# Reading a Nanobody Interface on a YCII-Related Domain

The target is the YCII-related domain-containing protein from an Actinomycetes bacterium.

Target sequence: MVVTVVLGTYTAPEADVVAGLPAHLVFLEELLADGRLLTGGRNVPGDGSVLVLHGVEPNDALAVLAPDPYVTSGVVRYEVAGAFLPGMLAPGLAEVLGDAS

Starting nanobody, with residues numbered sequentially along the chain: QVQLVESGGGLVQPGGSLRLSCAASGSDVGDNTMGWYRQAPGKQRELVAHIYSSGRIRYADSVKGRFTISRDNAKNTVYLQMNSLKPEDTAVYYCNEKRFSRGGYDGGWLYAYDSWGQGTQVTVSS

Structure prediction before any mutation:
Amino acid sequence: MVVTVVLGTYTAPEADVVAGLPAHLVFLEELLADGRLLTGGRNVPGDGSVLVLHGVEPNDALAVLAPDPYVTSGVVRYEVAGAFLPGMLAPGLAEVLGDAS
Amino acid sequence: QVQLVESGGGLVQPGGSLRLSCAASGSDVGDNTMGWYRQAPGKQRELVAHIYSSGRIRYADSVKGRFTISRDNAKNTVYLQMNSLKPEDTAVYYCNEKRFSRGGYDGGWLYAYDSWGQGTQVTVSS
Repeated sequence: MVVTVVLGTYTAPEADVVAGLPAHLVFLEELLADGRLLTGGRNVPGDGSVLVLHGVEPNDALAVLAPDPYVTSGVVRYEVAGAFLPGMLAPGLAEVLGDAS
Repeated sequence: QVQLVESGGGLVQPGGSLRLSCAASGSDVGDNTMGWYRQAPGKQRELVAHIYSSGRIRYADSVKGRFTISRDNAKNTVYLQMNSLKPEDTAVYYCNEKRFSRGGYDGGWLYAYDSWGQGTQVTVSS
């Protein structure tokens, strides 16, 4: 299935980013639960984020992210950086994602 | 320890209805993402429906308009109402709970747990 990389840029002061984080994390957990989000995090400069989506076509990525409370409140702007078909996985990655505890 | 116990499966004719129940213990169904998955013989387990802690719901496209997930927090139980059943709905249906622990705000791990029920067989056959 396709992997789509999305870049977020914060468009609001840090105080608003911090204030919106709980609702944003609830949204991200839903994508994680559905298998549509593989990983993500704050980018190295700290002024935005990176999201790695799975099974979401690049042309659909912004629509999938539109309900994000960060988007609806004007805290982040997302753009698609690219997409690829995974050709390789580090050892154990598929098992970690699918392993029942 | 979380335990999930499904019930309500059975044999039904095409066009019929069934209601599955999932009784949970060791966790609150209102605090976590609860879901129904199904696995037909020779196929991978697939998502049927999620109900998130927020109350938002997502369905697989193949069941939209026919299946309804719900929960009753007082009974700590999740339901799947399945209407207009088709032979391709034949599968073992599993209740699932997903819990997430934050590993750190600063780019740490987001750690996920799955808990699964034993499954209940649904057979749709003329």

All structures and binding effects described here are computed estimates, and only experiments could confirm them.

## CDR2 and CDR3 against the target's helices

The first variant combines Tyr52→Val + Arg56→Met in CDR2 with Arg102→Tyr + Tyr105→Ser in CDR3. Predicted binding is greatly reduced, so the starting design remains the best design so far. There, Tyr52 packs on the target's Glu30 and Asp34 and hydrogen-bonds to Asp34, Arg56 forms a salt bridge with Glu30, and Arg102 packs on Leu25. Tyr105 has no steady contact. The variant yields no dependable modelled pose, so its new contacts can't be read. One likely factor is the loss of positive charge facing an acidic surface, though the four substitutions can't be separated.

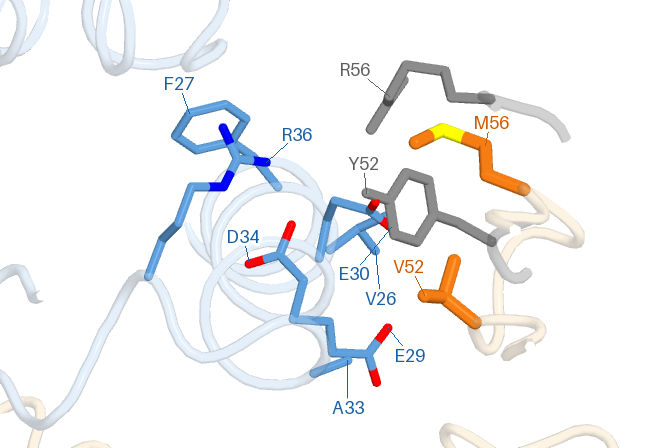
Tyr52→Val and Arg56→Met near the target's Glu30 and Asp34, with the old side chains gray, the new ones orange and the target's residues blue. In every panel, a dashed line is a polar contact in that particular model; the discussion ignores those that don't recur across predictions.

The next variant changes two CDR3 positions, Gly103→Ser + Leu110→Val. Predicted binding is improved, and both substitutions are carried forward. Leu110 packs on the target's Glu29 and Leu32; the smaller Val110 keeps only the Glu29 contact. Position 103 has no steady target contact before or after. The listed contacts therefore don't explain the gain, and neither substitution can be credited alone.

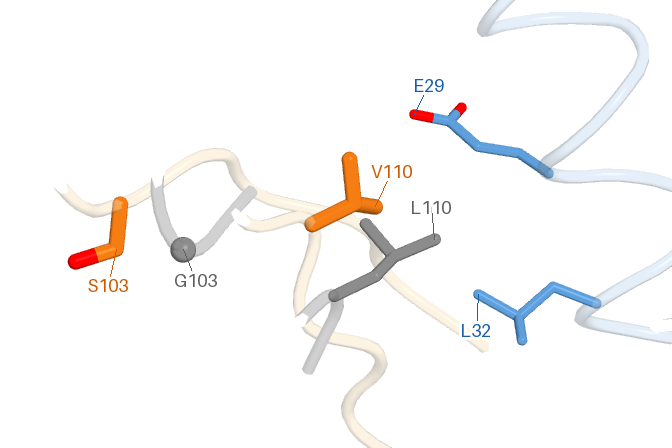
Leu110→Val and Gly103→Ser, with the target's Glu29 and Leu32.

Now Ser54→Ala + Arg56→Gln in CDR2 are joined by Arg102→Tyr + Ala112→Glu in CDR3. The predicted effect is strongly negative, and none of the four is kept. Ser54 hydrogen-bonds to the target's Glu30, which Arg56 also holds through a salt bridge; Arg102 packs on Leu25, and Ala112 touches nothing steadily. No reliable pose emerges for the variant. Alanine can't replace serine's side-chain hydrogen bond, and glutamine is polar but uncharged, so a weaker hold on Glu30 is a reasonable inference.

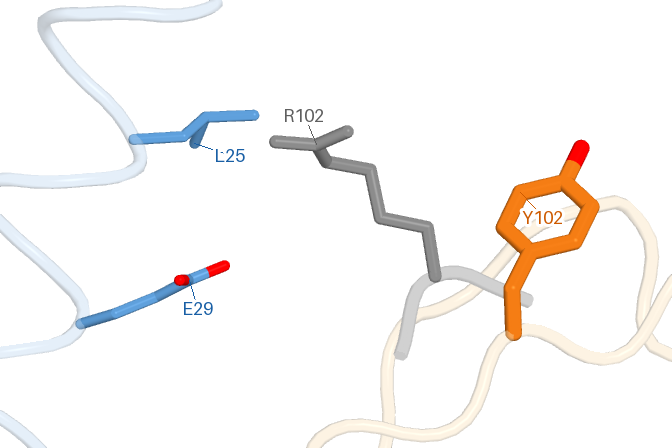
Arg102→Tyr laid onto the earlier design's pose, with the target's Leu25 and Glu29.

The following variant carries Arg56→Asn + Arg58→Tyr in CDR2 and Lys98→Leu + Phe100→Gly in CDR3. Predicted binding falls sharply, and the best design so far is unchanged. Arg56 pairs with the target's Glu30. Arg58 pairs with Asp34 and packs on Arg36, despite sharing that residue's positive charge. Lys98 packs on Ala33, while Phe100 covers Glu29, Leu32 and Ala33. The new pose is too uncertain to interpret. The variant removes three positive charges and one aromatic ring, any of which may matter.

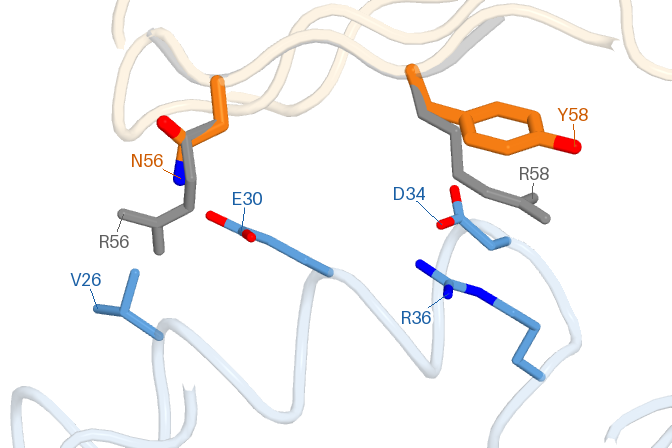
Arg58→Tyr and Arg56→Asn laid onto the earlier design's pose, with the target's Glu30, Asp34 and Arg36.

## Positions 50 to 58, with partners in CDR3

Tyr52→His + Ser54→Leu + Arg58→Ser alter CDR2, while Val110→Leu restores the starting residue in CDR3. This variant is predicted to bind far less well and is set aside. Before the change, Tyr52 and Arg58 both engage the target's Asp34, Ser54 hydrogen-bonds to Glu30, and Val110 packs on Glu29. Afterwards the model offers no trustworthy contacts. Leucine can't hydrogen-bond through its side chain and serine carries no charge, so poorer matching to the two acids is plausible, but no single culprit is identified.

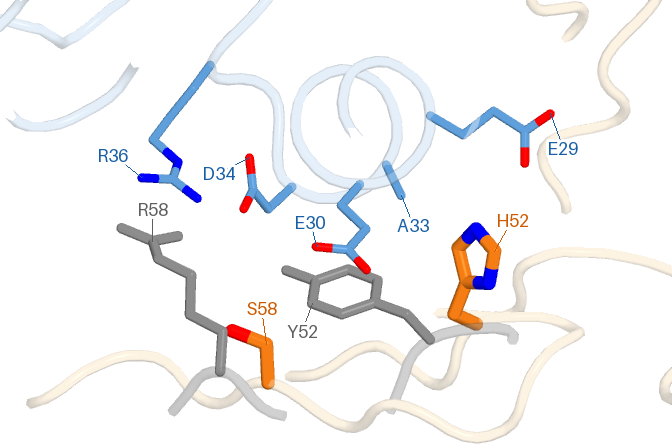
Tyr52→His and Arg58→Ser, with the target's Glu30, Asp34 and Arg36.

A smaller variant pairs Tyr52→Phe in CDR2 with Val110→Ile in CDR3. Even so, predicted binding is much reduced, and neither substitution is adopted. Phenylalanine keeps tyrosine's aromatic ring but lacks its hydroxyl, and Tyr52 is the residue that hydrogen-bonds to the target's Asp34. Losing that polar group may contribute. Isoleucine is also bulkier than the Val110 that packs on Glu29, and without a confident pose the two effects can't be untangled.

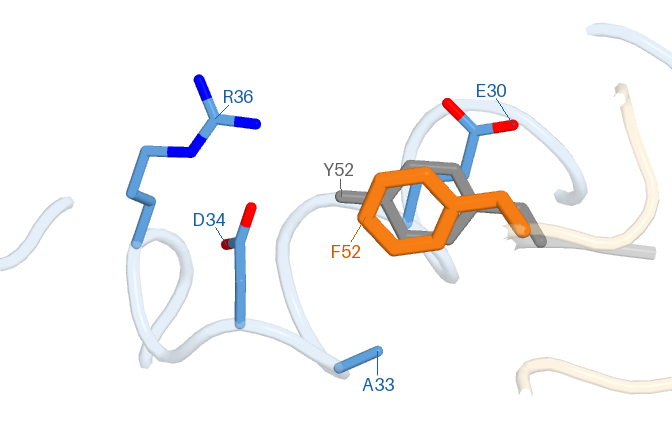
Tyr52→Phe, with the target's Glu30, Ala33, Asp34 and Arg36.

The next variant makes His50→Met + Ser54→Thr in CDR2 and Tyr111→Arg + Asp114→Ser in CDR3. Predicted binding is improved, and all four substitutions join the best design so far. His50 packs on the target's Ala33 and Asp34 and hydrogen-bonds to Asp34; Met50 keeps the packing but gives up the hydrogen bond. Thr54 preserves serine's hydrogen bond to Glu30. Positions 111 and 114 make no steady contact in either design, while the unchanged Val110 gains packing on Leu25. Nonpolar methionine may suit Ala33, but the gain belongs to the group.

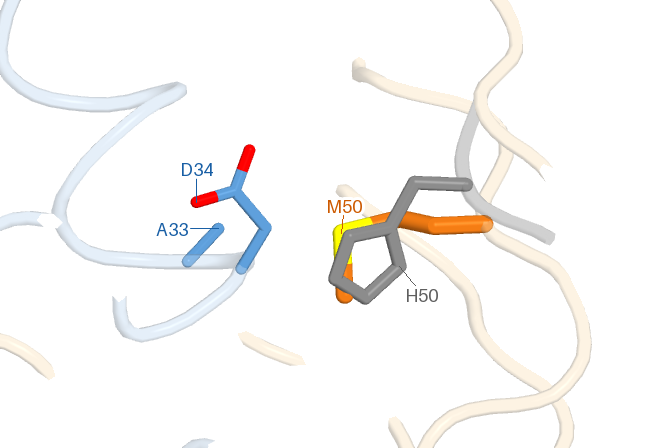
His50→Met, with the target's Ala33 and Asp34.

Thr33→Leu in CDR1 and Arg58→Lys in CDR2 are then combined with Phe100→Leu + Asp106→Asn in CDR3. The predicted effect is strongly negative, and the variant is dropped. Thr33 only grazes the target's Ala33, and Asp106 lightly meets Leu21 and Arg42. Arg58 packs on Asp34 and Arg36, and Phe100 on Glu29, Leu32 and Ala33. No dependable pose replaces these contacts. Lysine retains the positive charge at 58, so the loss of the aromatic ring at 100 is one candidate cause among several.

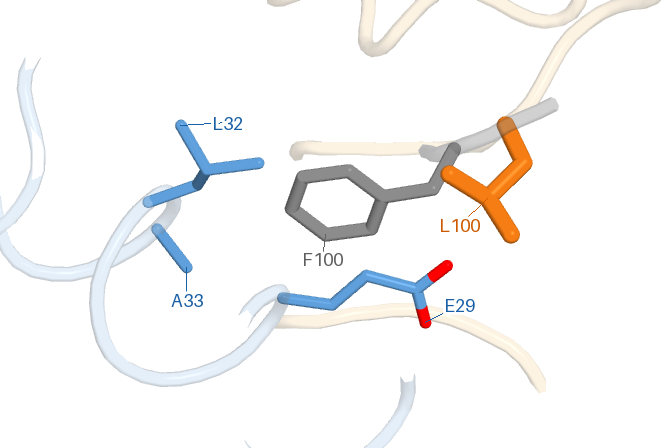
Phe100→Leu laid onto the earlier design's pose, with the target's Glu29, Leu32 and Ala33.

## Positions 102 and 110, and the arginines of CDR2

Two histidines enter CDR3 together: Arg102→His + Val110→His. Predicted binding drops steeply, and both are rejected. Arg102 packs on the target's Leu25 and forms a salt bridge with Glu29, whereas His102 merely brushes Glu29. His110 keeps the Leu25 packing and adds both packing and a hydrogen bond at Glu29. That new contact evidently doesn't compensate, perhaps because histidine holds a positive charge less reliably than arginine.

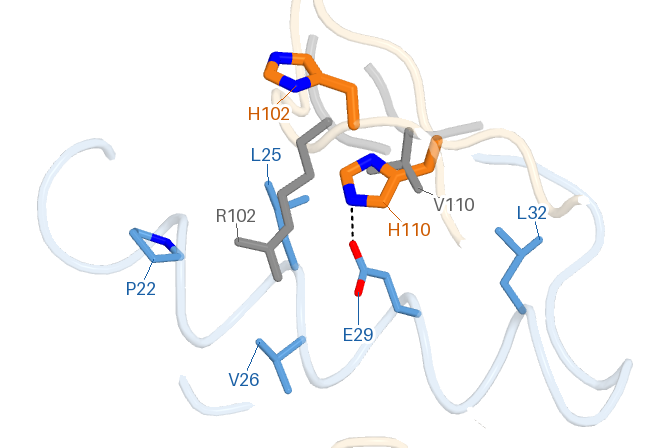
Val110→His and Arg102→His, with the target's Leu25 and Glu29.

Next come Thr54→His + Arg56→Thr in CDR2 and Phe100→Met + Gly108→Leu in CDR3. This variant, too, has far poorer predicted binding, and the best design so far stands. His54 exchanges the hydrogen bond to the target's Glu30 for packing on Val26, and Thr56 leaves only a faint contact where Arg56 had a salt bridge to Glu30. Met100 keeps Glu29 and Ala33 but loses Leu32. Leu108 touches Leu21, Leu25 and Arg42 lightly, and Trp109 newly packs on Gly41. The weakened hold on Glu30 is a likely contributor.

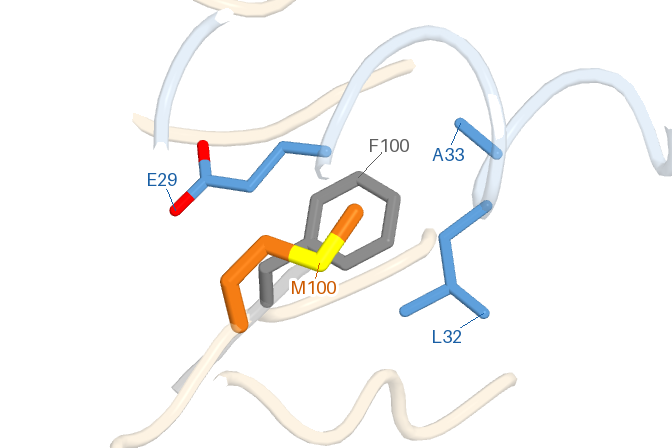
Phe100→Met, with the target's Glu29, Leu32 and Ala33.

Only CDR2 changes in the variant Arg56→Asp + Arg58→Ser. Predicted binding is again greatly reduced, and both arginines stay. Arg56 has its salt bridge with the target's Glu30, and Arg58 packs on Asp34 and Arg36. Although the variant's pose is unreliable, the charge change is clear: aspartate would bring a negative charge to a site that faces an acid. Repulsion is a sensible inference, while the share due to Ser58 remains unknown.

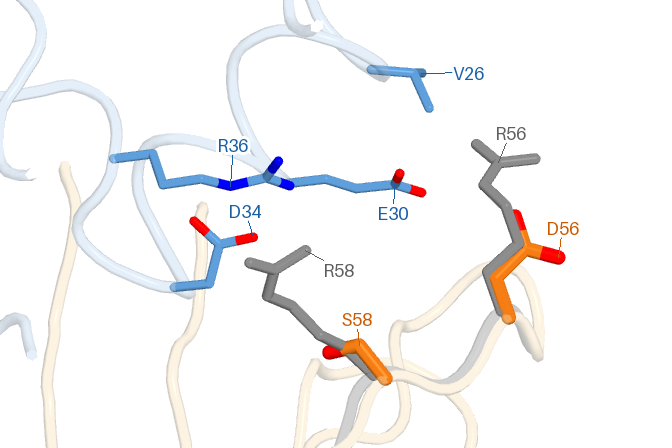
Arg58→Ser and Arg56→Asp laid onto the earlier design's pose, with the target's Glu30, Asp34 and Arg36.

The next variant contains Tyr52→Leu + Arg56→Phe + Arg58→Lys in CDR2 and Val110→Ser in CDR3. Its predicted effect is strongly negative, so nothing carries forward. Tyr52 packs on the target's Glu30, Ala33 and Asp34 and hydrogen-bonds to Asp34; Arg56 pairs with Glu30, Arg58 packs on Asp34 and Arg36, and Val110 packs on Leu25. The modelled pose is not dependable. Leucine and phenylalanine both put nonpolar side chains where polar or charged ones had met acids, which may be costly.

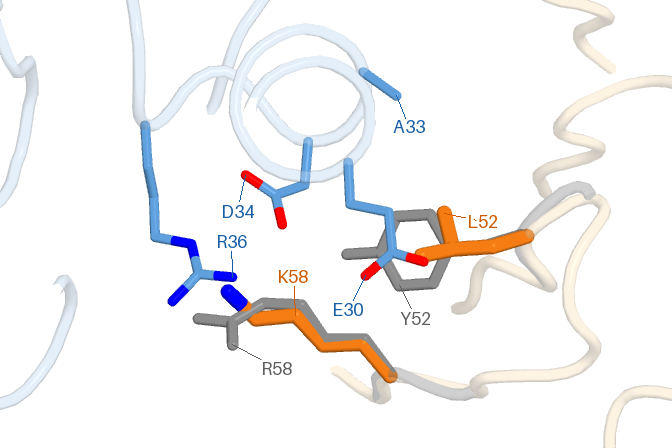
Tyr52→Leu and Arg58→Lys laid onto the earlier design's pose, with the target's Glu30, Asp34 and Arg36.

Tyr52→Arg in CDR2 is paired with Val110→Trp in CDR3. Predicted binding is much lower, and the pair is discarded. Arginine might look attractive beside the target's Glu30 and Asp34, yet no confident pose shows it engaging them. Tryptophan is far larger than the valine that packs on Leu25, so crowding is possible. The contacts can't tell which substitution does more harm.

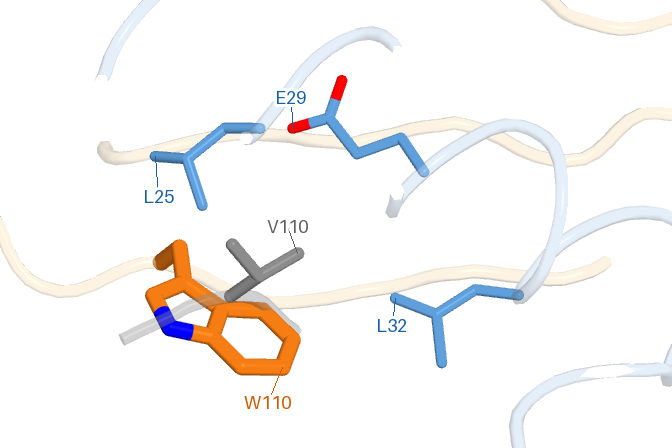
Val110→Trp laid onto the earlier design's pose, with the target's Leu25, Glu29 and Leu32.

## Position 112, then position 52 again

Tyr105→Pro + Ala112→Met both fall in CDR3. Predicted binding is improved, and both are carried forward. Position 105 lacks a steady contact before and after. Ala112 also has none, but Met112 packs on the target's Leu32 and Ala33. A longer nonpolar side chain covering nonpolar residues plausibly helps, though proline's contribution isn't isolated.

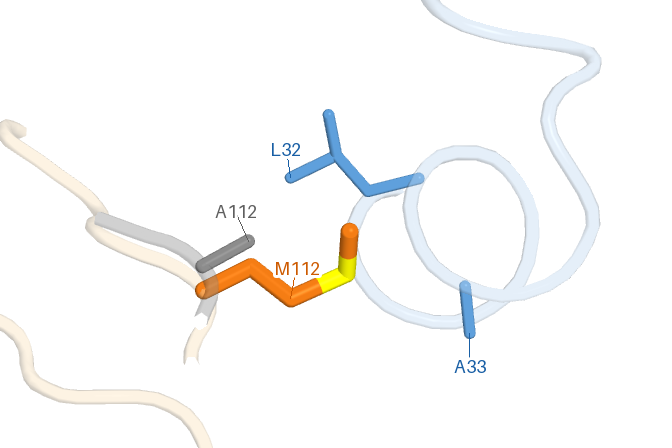
Ala112→Met, with the target's Leu32 and Ala33.

In CDR2, the next variant makes Tyr52→His + Thr54→Arg. The predicted effect is strongly negative, and neither is retained. His52 still packs on the target's Glu30 but loses both packing and hydrogen bonding at Asp34. Arg54 packs on Val26 instead of keeping Thr54's hydrogen bond to Glu30, and Val110 loses its packing on Glu29. Adding positive charge near acids evidently isn't enough when the established polar contacts disappear.

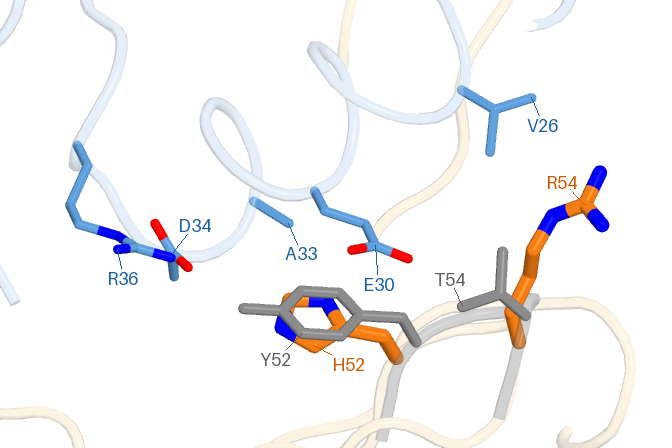
Tyr52→His and Thr54→Arg, with the target's Val26, Glu30 and Asp34.

Tyr52→Phe + Val110→Ile returns, now in the updated design. Predicted binding is reduced, though less drastically than when this pair was first tried, and the best design so far is kept. This time the pose is readable: Phe52 packs on the target's Glu30 but loses its contacts with Asp34, while Ile110 retains Leu25 and Glu29 and adds Leu32. The extra nonpolar contact doesn't offset the overall loss, which fits a useful role for tyrosine's hydroxyl.

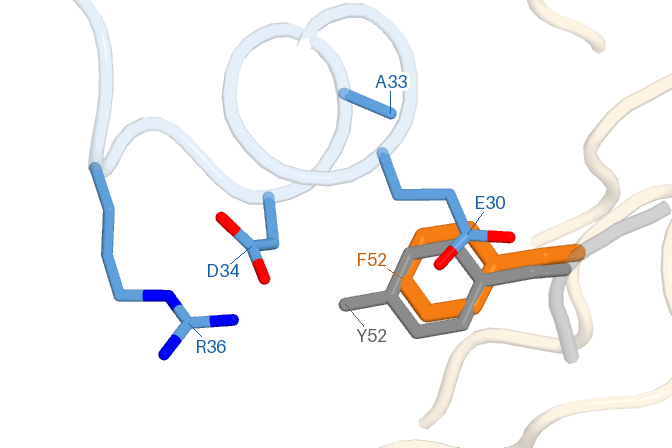
Tyr52→Phe, with the target's Glu30, Ala33 and Asp34.

## The assembled interface

The overall best is the design that gained Tyr105→Pro + Ala112→Met, on top of Gly103→Ser + Leu110→Val and His50→Met + Ser54→Thr + Tyr111→Arg + Asp114→Ser. Its predicted binding is far better than the starting design's, and its modelled interface is confident.

Final nanobody: QVQLVESGGGLVQPGGSLRLSCAASGSDVGDNTMGWYRQAPGKQRELVAMIYSTGRIRYADSVKGRFTISRDNAKNTVYLQMNSLKPEDTAVYYCNEKRFSRSGPDGGWVRMYSSWGQGTQVTVSS

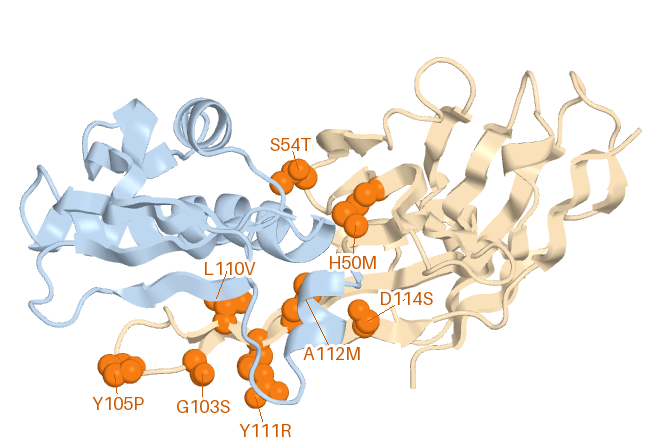
The whole final complex, with the target pale blue, the binder pale orange and the side chains that differ from the start shown as orange spheres.

## What this target wants from a binder

The predictions favor a binder that answers the target's acids with positive or hydrogen-bonding side chains and covers the nonpolar residues between them. In CDR2, Arg56 meets Glu30 and Arg58 meets Asp34; every replacement tried at either position appears in a variant with greatly reduced predicted binding, including the charge-preserving Arg58→Lys. Tyr52 combines an aromatic ring with a hydrogen bond to Asp34, and none of its replacements is favored. At 54, a small hydroxyl-bearing residue, serine or threonine, keeps the bond to Glu30. Methionine is accepted at 50.

In CDR3, Arg102 serves Leu25 and Glu29, Phe100 spans Glu29, Leu32 and Ala33, and Lys98 packs on Ala33. Valine is the favored choice at 110, and methionine at 112 adds nonpolar cover over Leu32 and Ala33. The predictions advise against a negative charge at 56, loss of the arginines, and larger or polar replacements for Val110. Because substitutions always came in groups, these are preferences to test singly, not proven rules for each residue.